# A nanobody against a Desertifilum WGR domain-containing protein

Target, a WGR domain-containing protein from an unclassified Desertifilum (possibly a single domain of it): MSLPQPTHSLKMLRQPSEQPRTFYSIYQSGNAIEIRSGCNDYKELRLISSCFSYEQACELAQNLANVKQMPVQDWVE

Starting nanobody (VHH): EVQLVESGGGLVQAGGSLRLSCVASGIISDSSRFAWYRQPPGNERDWVATINRKGTYYADSVKGRFTVSRDNAKNTLYLQMNSLEPEDTATYYCWDNNRRIWGQGTLVTVSS

The two are predicted to dock like this:
């Protein structure tokens, strides 16, 4: 039997559905333009932009890749 | 060495259809990420479509007209292009995101 969960207000679990916000971030490394889910602090990457649409992320990433003459690397799960 | 070979390009009249193929030398799996890009003559490369574990995704300019798919038994990716327009004229490239390799490209010319 696992440890009991901490007691929280059950209304946190039963609040009206909050739509999950899936978003995508575009980073620049030394070698590539990267697309990743969410927004995280990666030491070797510079965050450029974020958006809520995968398709927008792909288009933005390729536009930036063209300007920077770099490939796009897609890490989205 | 892993290679991608595109085929199926050619001359087609507006309103027509083509199916492009991309034969991969490695095994295609549900976890692989592949994309189609195109480069119109004298212009920069554009993203066209992606197929990955979660599904398929399309640029707005081709949505509803193009369909990307895969046949894992043949290690082949497809791009079905319907309702072709002169603006679809480009060299089409297959991209293996995991291996970071391009195919050589296949030219599609859509005449009016």
């Amino acid at each position: 039997m696992s440890l009991p969960q901490p007691t929280h207000s059950l209304k946190m679990l039963r609040q009206p559905s909050e739509q999950p916000r899936t978003f995508y971030s575009i980073y620049q490394s030394g070698n590539a333009i990267e697309i990743r889910s969410g927004c995280n602090d990666y030491k070797e990457l510079r965050l450029i932009s974020s958006c809520f649409s995968y398709e927008q992320a792909c288009e933005l990433a390729q536009n930036l890749a063209n300007v920077k003459q770099m490939p796009v690397q897609d890490w989205v799960e | 060495e892993v290679q991608l070979v595109e085929s199926g390009g050619g001359l087609v009249q507006a309103g027509g259809s083509l199916r492009l193929s991309c034969v991969a030398s490695g095994i295609i799996s549900d976890s692989s990420r592949f994309a189609w890009y195109r480069q119109p003559p004298g212009n920069e490369r554009d993203w066209v479509a992606t197929i990955n574990r979660k599904g398929t995704y399309y640029a707005d300019s081709v949505k509803g007209r193009f369909t990307v798919s895969r046949d894992n038994a043949k290690n082949t990716l497809y791009l079905q292009m319907n309702s072709l327009e002169p603006e679809d004229t480009a060299t089409y490239y297959c991209w293996d995101n995991n291996r970071r390799i391009w195919g050589q490209g296949t030219l599609v010319t859509v005449s009016s």

The target site comprised a helical face (Tyr54, Glu55, Cys58, Glu59, Gln62, Asn66), a strand (Val72 to Asp74) and the following loop (Trp75 to Glu77). The nanobody's framework and CDR2 lay against the helix, CDR3 met the strand, and CDR1 and CDR2 reached the loop.

All structures and binding changes here were computed from predicted interfaces, not measured. Numbering is sequential along each chain rather than by an antibody scheme. Replacements were always in the binder, and each variant was compared with its parent, the best design at that point.

## CDR2 at the helix and CDR1 at the strand

With Tyr57→Arg, the binder was predicted to fall far behind the parent. This CDR2 tyrosine had packed against target Tyr54 and Glu55. Arginine might have paired with the glutamate, but no reliable complex emerged, suggesting that charge could not substitute for the ring.

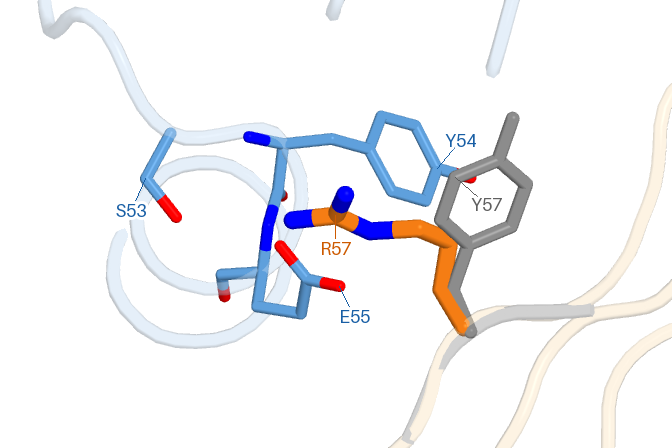
Tyr57→Arg overlaid on the parent's pose, with the old side chain gray, the new one orange, and target Ser53, Tyr54 and Glu55 blue. Each close-up shows one of several predicted models, with close polar atoms joined by dashes; the discussion ignores those that don't recur across predictions.

The Tyr57→Asn variant lost much of its predicted affinity. It too could not be placed with confidence, and a short amide probably offered too little surface to cover target Tyr54 and Glu55.

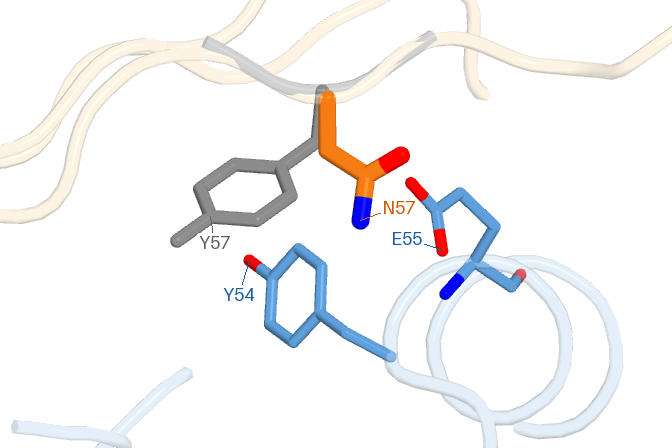
Tyr57→Asn overlaid on the parent's pose near target Tyr54 and Glu55.

The model indicated that Arg33→Lys greatly strengthened the interface. In CDR1, arginine had packed on target Asp74 and hydrogen-bonded to the Val76 backbone. Lysine kept that bond, formed a salt bridge with Asp74 and hydrogen-bonded to target Tyr54. Its compact charged tip seemed to suit this junction of helix, strand and loop. Although binder Arg53 lost its salt bridge to Glu77 and binder Asn97 its packing on Asp74, this variant became the parent.

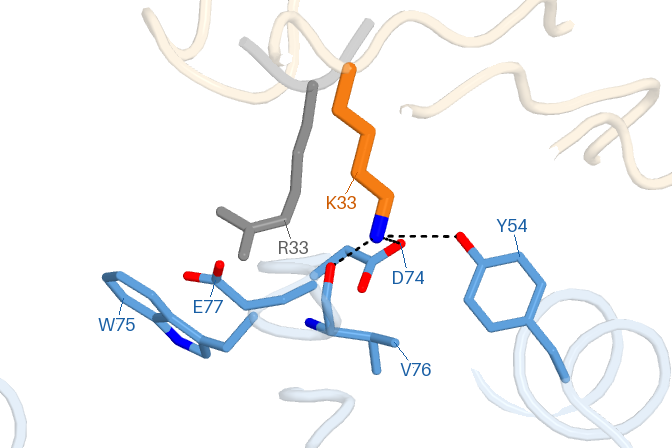
Arg33→Lys among target Tyr54, Asp74, Val76 and Glu77.

## CDR3 and the surroundings of target Asp74

Arg100→Ile was evaluated for binding, and the computed verdict was strongly unfavorable. The CDR3 arginine had rested against target Gln73, whereas isoleucine left the binding mode uncertain. A branched hydrocarbon may have been a poor match for this polar stretch of strand.

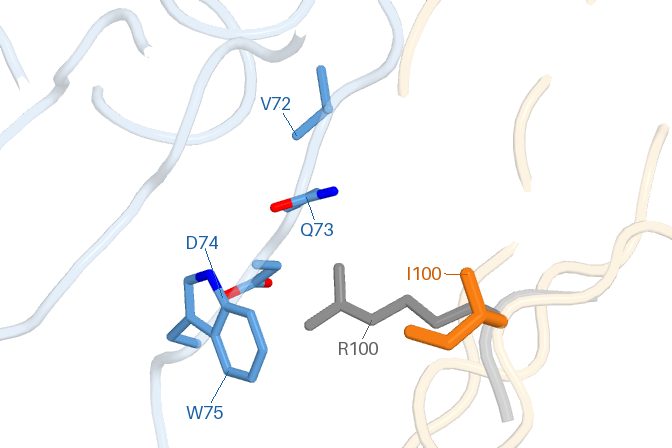
Arg100→Ile overlaid on the parent's pose beside target Val72 to Trp75.

When Ser29→His/Asn52→Ser was made, the binder was expected to bind better. Position 29 in CDR1 had no stable target contact before or after. In CDR2, Asn52 had only grazed target Glu77, and serine made no lasting contact. Binder Ala59 also lost its packing on target Glu59. The contacts did not explain the gain, and neither replacement could be credited alone. Both were carried forward.

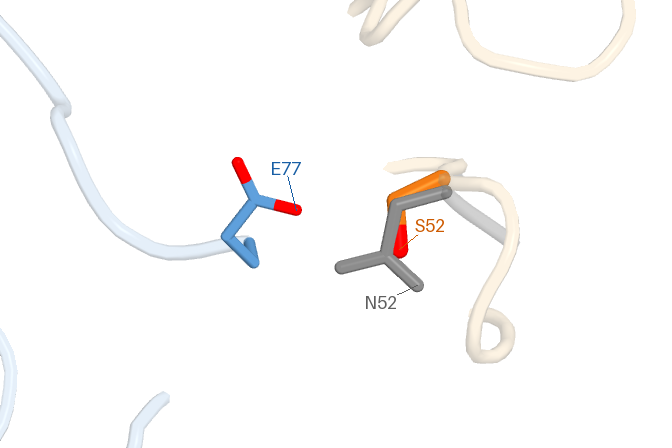
Asn52→Ser near target Glu77.

A binder carrying Lys33→Trp was predicted to underperform the parent badly. No dependable pose was found. The bulky, uncharged indole could not reproduce lysine's salt bridge to target Asp74 and may have crowded Tyr54 and Val76.

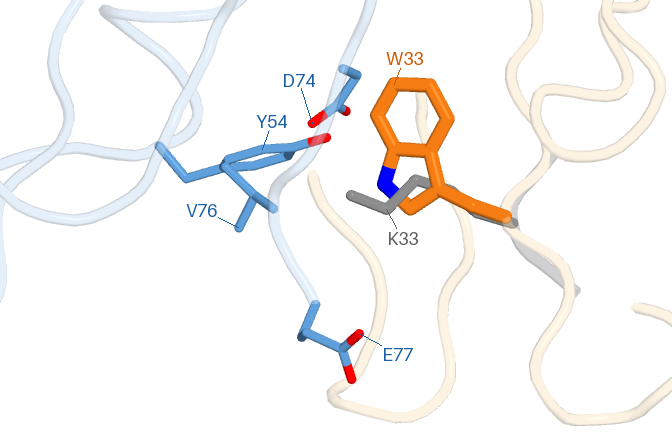
Lys33→Trp overlaid on the parent's pose near target Tyr54, Asp74 and Val76.

The Lys33→Asn/Tyr57→Ser variant dropped sharply in modelled affinity. It gave up both the charge facing target Asp74 and the ring against Tyr54 and Glu55, and could not be docked convincingly. Either shortened side chain might have been responsible.

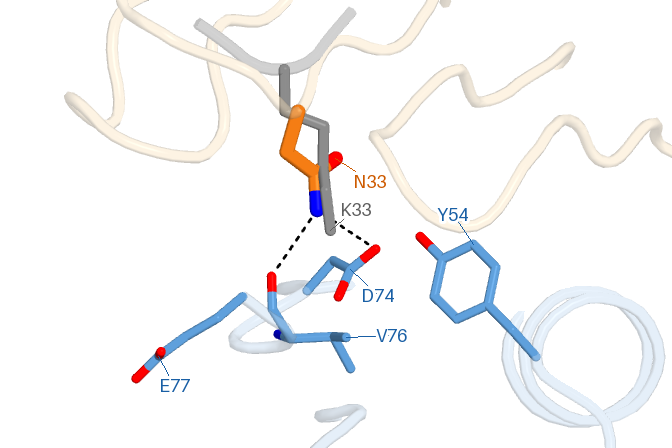
Lys33→Asn near target Tyr54, Asp74, Val76 and Glu77.

According to the model, Asn97→His weakened the interface severely. The CDR3 asparagine had hydrogen-bonded to the backbone of target Asp74, while histidine merely packed against that residue. Binder Ala59 regained its packing on target Glu59, but this apparently could not make up for the lost bond.

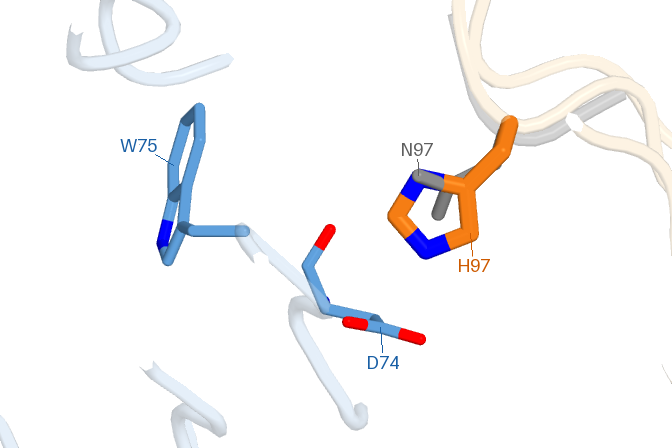
Asn97→His beside target Asp74 and Trp75, with the parent overlaid on the new pose.

The prediction for the reversion Lys33→Arg was decidedly unfavorable. Arginine retained the bonds to target Tyr54, Asp74 and Val76 and added packing on the latter two, while binder Thr50 gained a hydrogen bond to Tyr54. These contacts did not account for the loss, though the result matched the earlier preference for lysine.

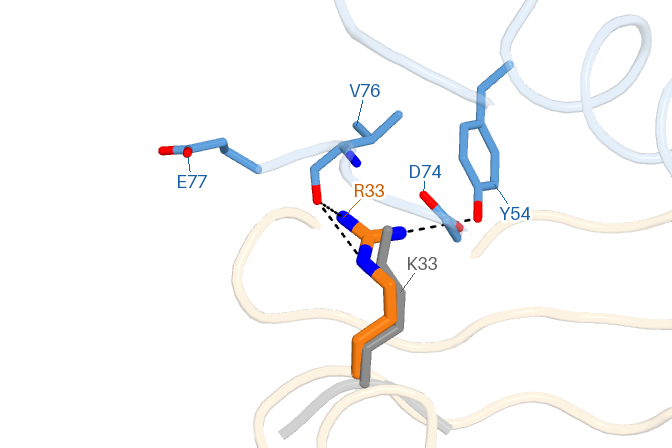
Lys33→Arg among target Tyr54, Asp74, Val76 and Glu77.

## CDR2 along the helical face

Once Thr50→Leu was made, the binder was expected to bind far worse. The CDR2 threonine had packed against target Tyr54. Leucine yielded no trustworthy pose, perhaps because it was too large for that space.

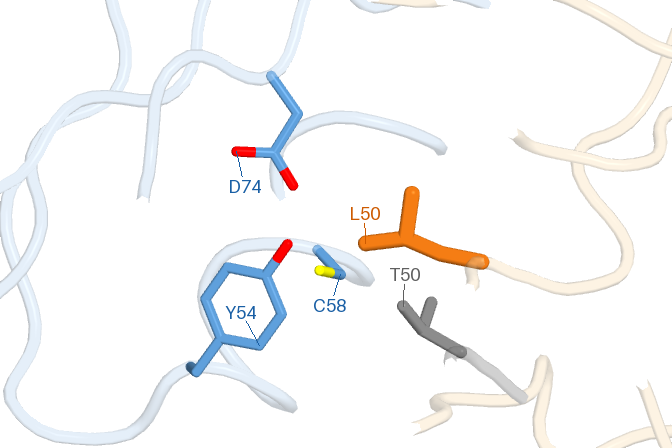
Thr50→Leu near target Tyr54, Cys58 and Asp74.

With Tyr57→Gln/Ala59→Asn, the binder was predicted to trail the parent by a wide margin. Tyr57 had covered target Tyr54 and Glu55, while Ala59, also in CDR2, had just brushed target Glu59. The variant had no well-defined placement. Loss of the ring was a plausible cause, although the replacements were not separated.

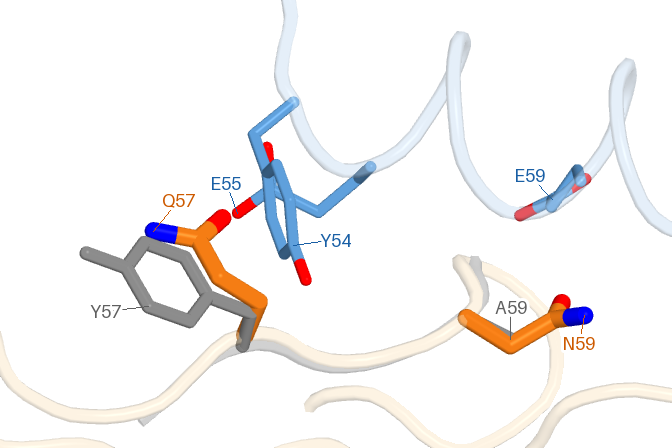
Tyr57→Gln/Ala59→Asn overlaid on the parent's pose near target Tyr54, Glu55 and Glu59.

The Thr50→Gly variant suffered a large loss of computed affinity. Glycine removed the side chain that had met target Tyr54, and the pose became unreliable. Together with the leucine result, this suggested a need for a small side chain that still filled the space.

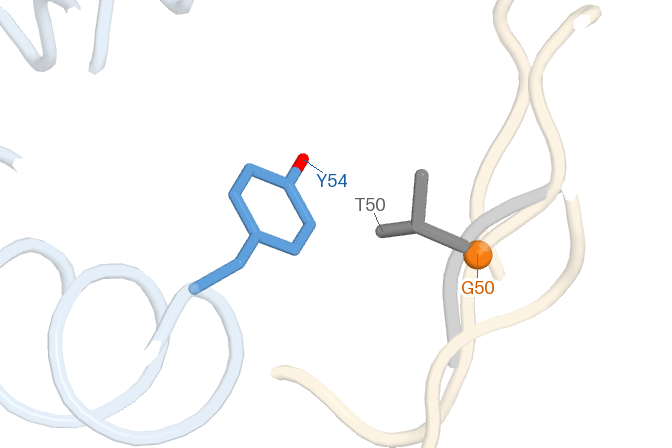
Thr50→Gly overlaid on the parent's pose beside target Tyr54.

In the model, Ala59→Tyr greatly weakened the interface. Tyrosine packed on target Glu59, which alanine had scarcely reached, but the backbone of binder Asp60 lost its hydrogen bond to that glutamate. The rigid ring may have disturbed this contact without offering a complementary charge.

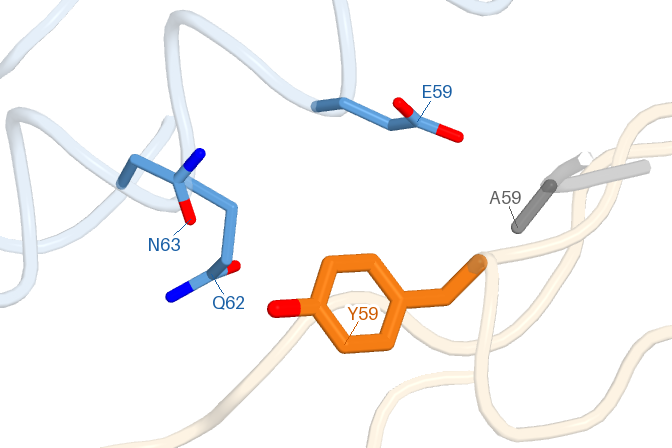
Ala59→Tyr near target Glu59, Gln62 and Asn63.

Ala59→Arg was assessed, and the predicted effect on binding was favorable. Arginine packed on target Glu59 and also formed a salt bridge with it, while framework Arg45 gained packing on target Gln62. Since tyrosine had also supplied packing, the flexible, positively charged side chain was the likely advantage. This variant became the parent.

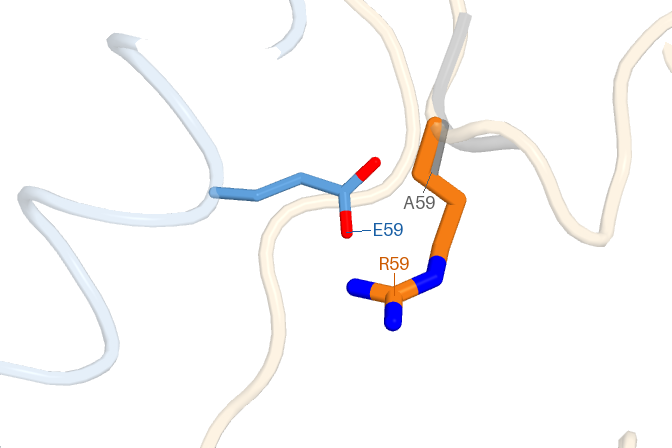
Ala59→Arg beside target Glu59.

## The CDR contacts across helix, strand and loop

If given Tyr57→Glu/Asn97→Asp, the binder was expected to bind much worse. No credible complex was obtained. The pair put negative charges where tyrosine had met target Glu55 and asparagine had bonded to the Asp74 backbone, so repulsion or lost contacts at either place could have contributed.

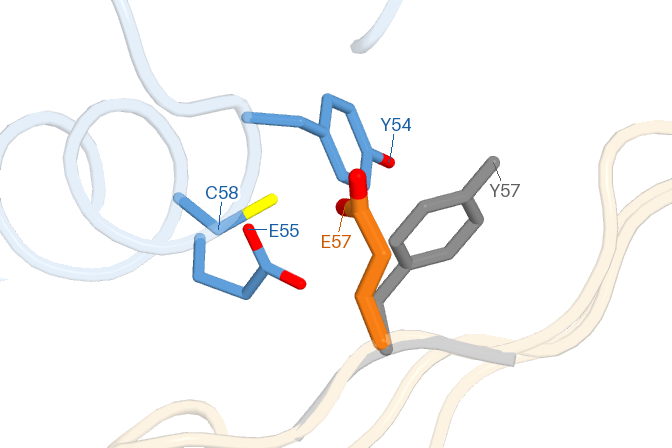
Tyr57→Glu overlaid on the parent's pose near target Tyr54, Glu55 and Cys58.

A binder including Lys33→Ile was predicted to rank far below the parent. Its orientation on the target was unresolved. Isoleucine's side chain could neither donate hydrogen bonds to target Tyr54 and Val76 nor balance the charge of Asp74, which probably explained the loss.

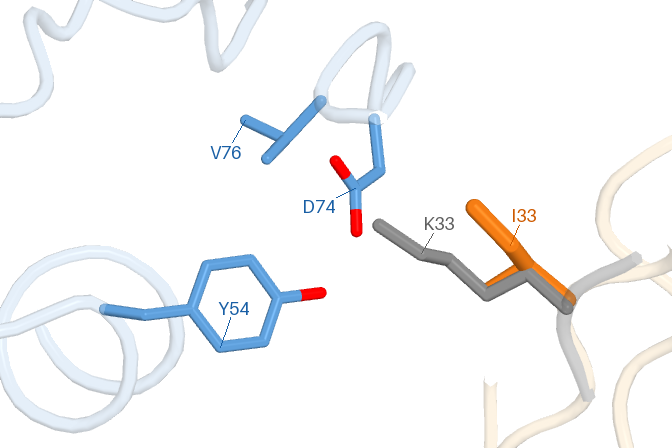
Lys33→Ile overlaid on the parent's pose near target Tyr54, Asp74 and Val76.

The Tyr57→His/Arg100→Pro variant lost predicted affinity. Histidine preserved the packing on target Tyr54 and Glu55 and added a hydrogen bond to Glu55, consistent with an aromatic ring suiting this spot. Proline gave up arginine's contact with target Gln73, although binder Asn97 now packed there and binder Trp95 bonded to the target's Val72 backbone. Elsewhere, binder Lys33 lost its bond to Tyr54, and target Glu59 lost its bonds to binder Arg59 and Asp60. The decline could not be assigned to either replacement.

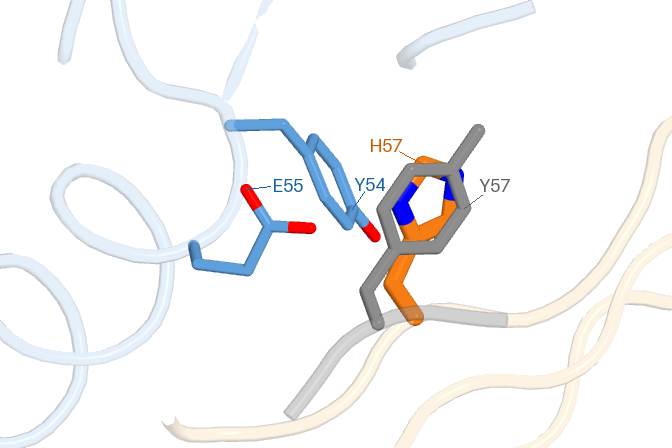
Tyr57→His beside target Tyr54 and Glu55.

The model had Lys33→Arg/Lys54→Thr weakening the interface substantially. Arginine kept the hydrogen bonds to target Tyr54 and Val76 and packed on Val76, but lost contact with Asp74. In CDR2, threonine gave up lysine's packing on target Glu77. Binder Thr50 again gained a bond to Tyr54. Because arginine alone had already scored poorly, threonine's share remained unknown.

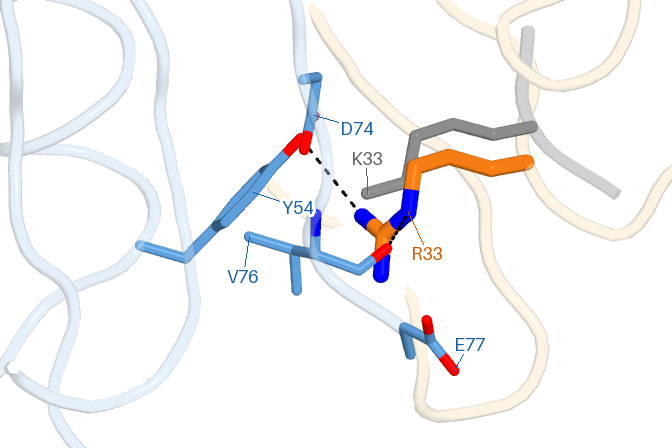
Lys33→Arg near target Tyr54, Asp74, Val76 and Glu77.

## The whole interface

The best design carried Ser29→His/Arg33→Lys/Asn52→Ser/Ala59→Arg. It had a confidently modelled interface and was predicted to bind far better than the starting nanobody.

Final sequence: EVQLVESGGGLVQAGGSLRLSCVASGIIHDSSKFAWYRQPPGNERDWVATISRKGTYYRDSVKGRFTVSRDNAKNTLYLQMNSLEPEDTATYYCWDNNRRIWGQGTLVTVSS

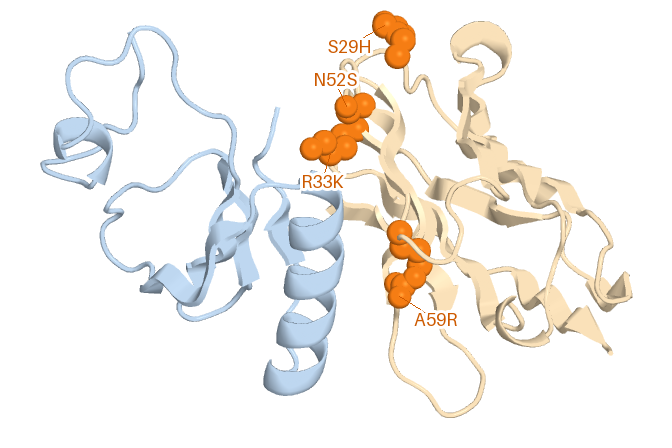
The final complex, with the target pale blue, the binder pale orange and the side chains changed from the start as orange spheres.

The predictions favored precisely placed positive charges against this acidic site: lysine at binder position 33, linking target Tyr54, Asp74 and Val76, and arginine at binder position 59, paired with target Glu59. They also favored an aromatic ring, preferably tyrosine, at 57 and a small threonine at 50, both against target Tyr54. In CDR3, they favored Asn97 for its bond to the Asp74 backbone and Arg100 against Gln73. Framework residues Tyr37, Glu44, Arg45, Trp47 and Asp60 supported the helical contact but were never varied.

The predictions argued against replacing Lys33, even with arginine, and against removing the ring at 57, greatly enlarging or deleting the side chain at 50, or introducing tyrosine at 59, histidine at 97 or isoleucine at 100. Acidic replacements facing the target's own acids also looked unpromising, although they were tested only as a pair.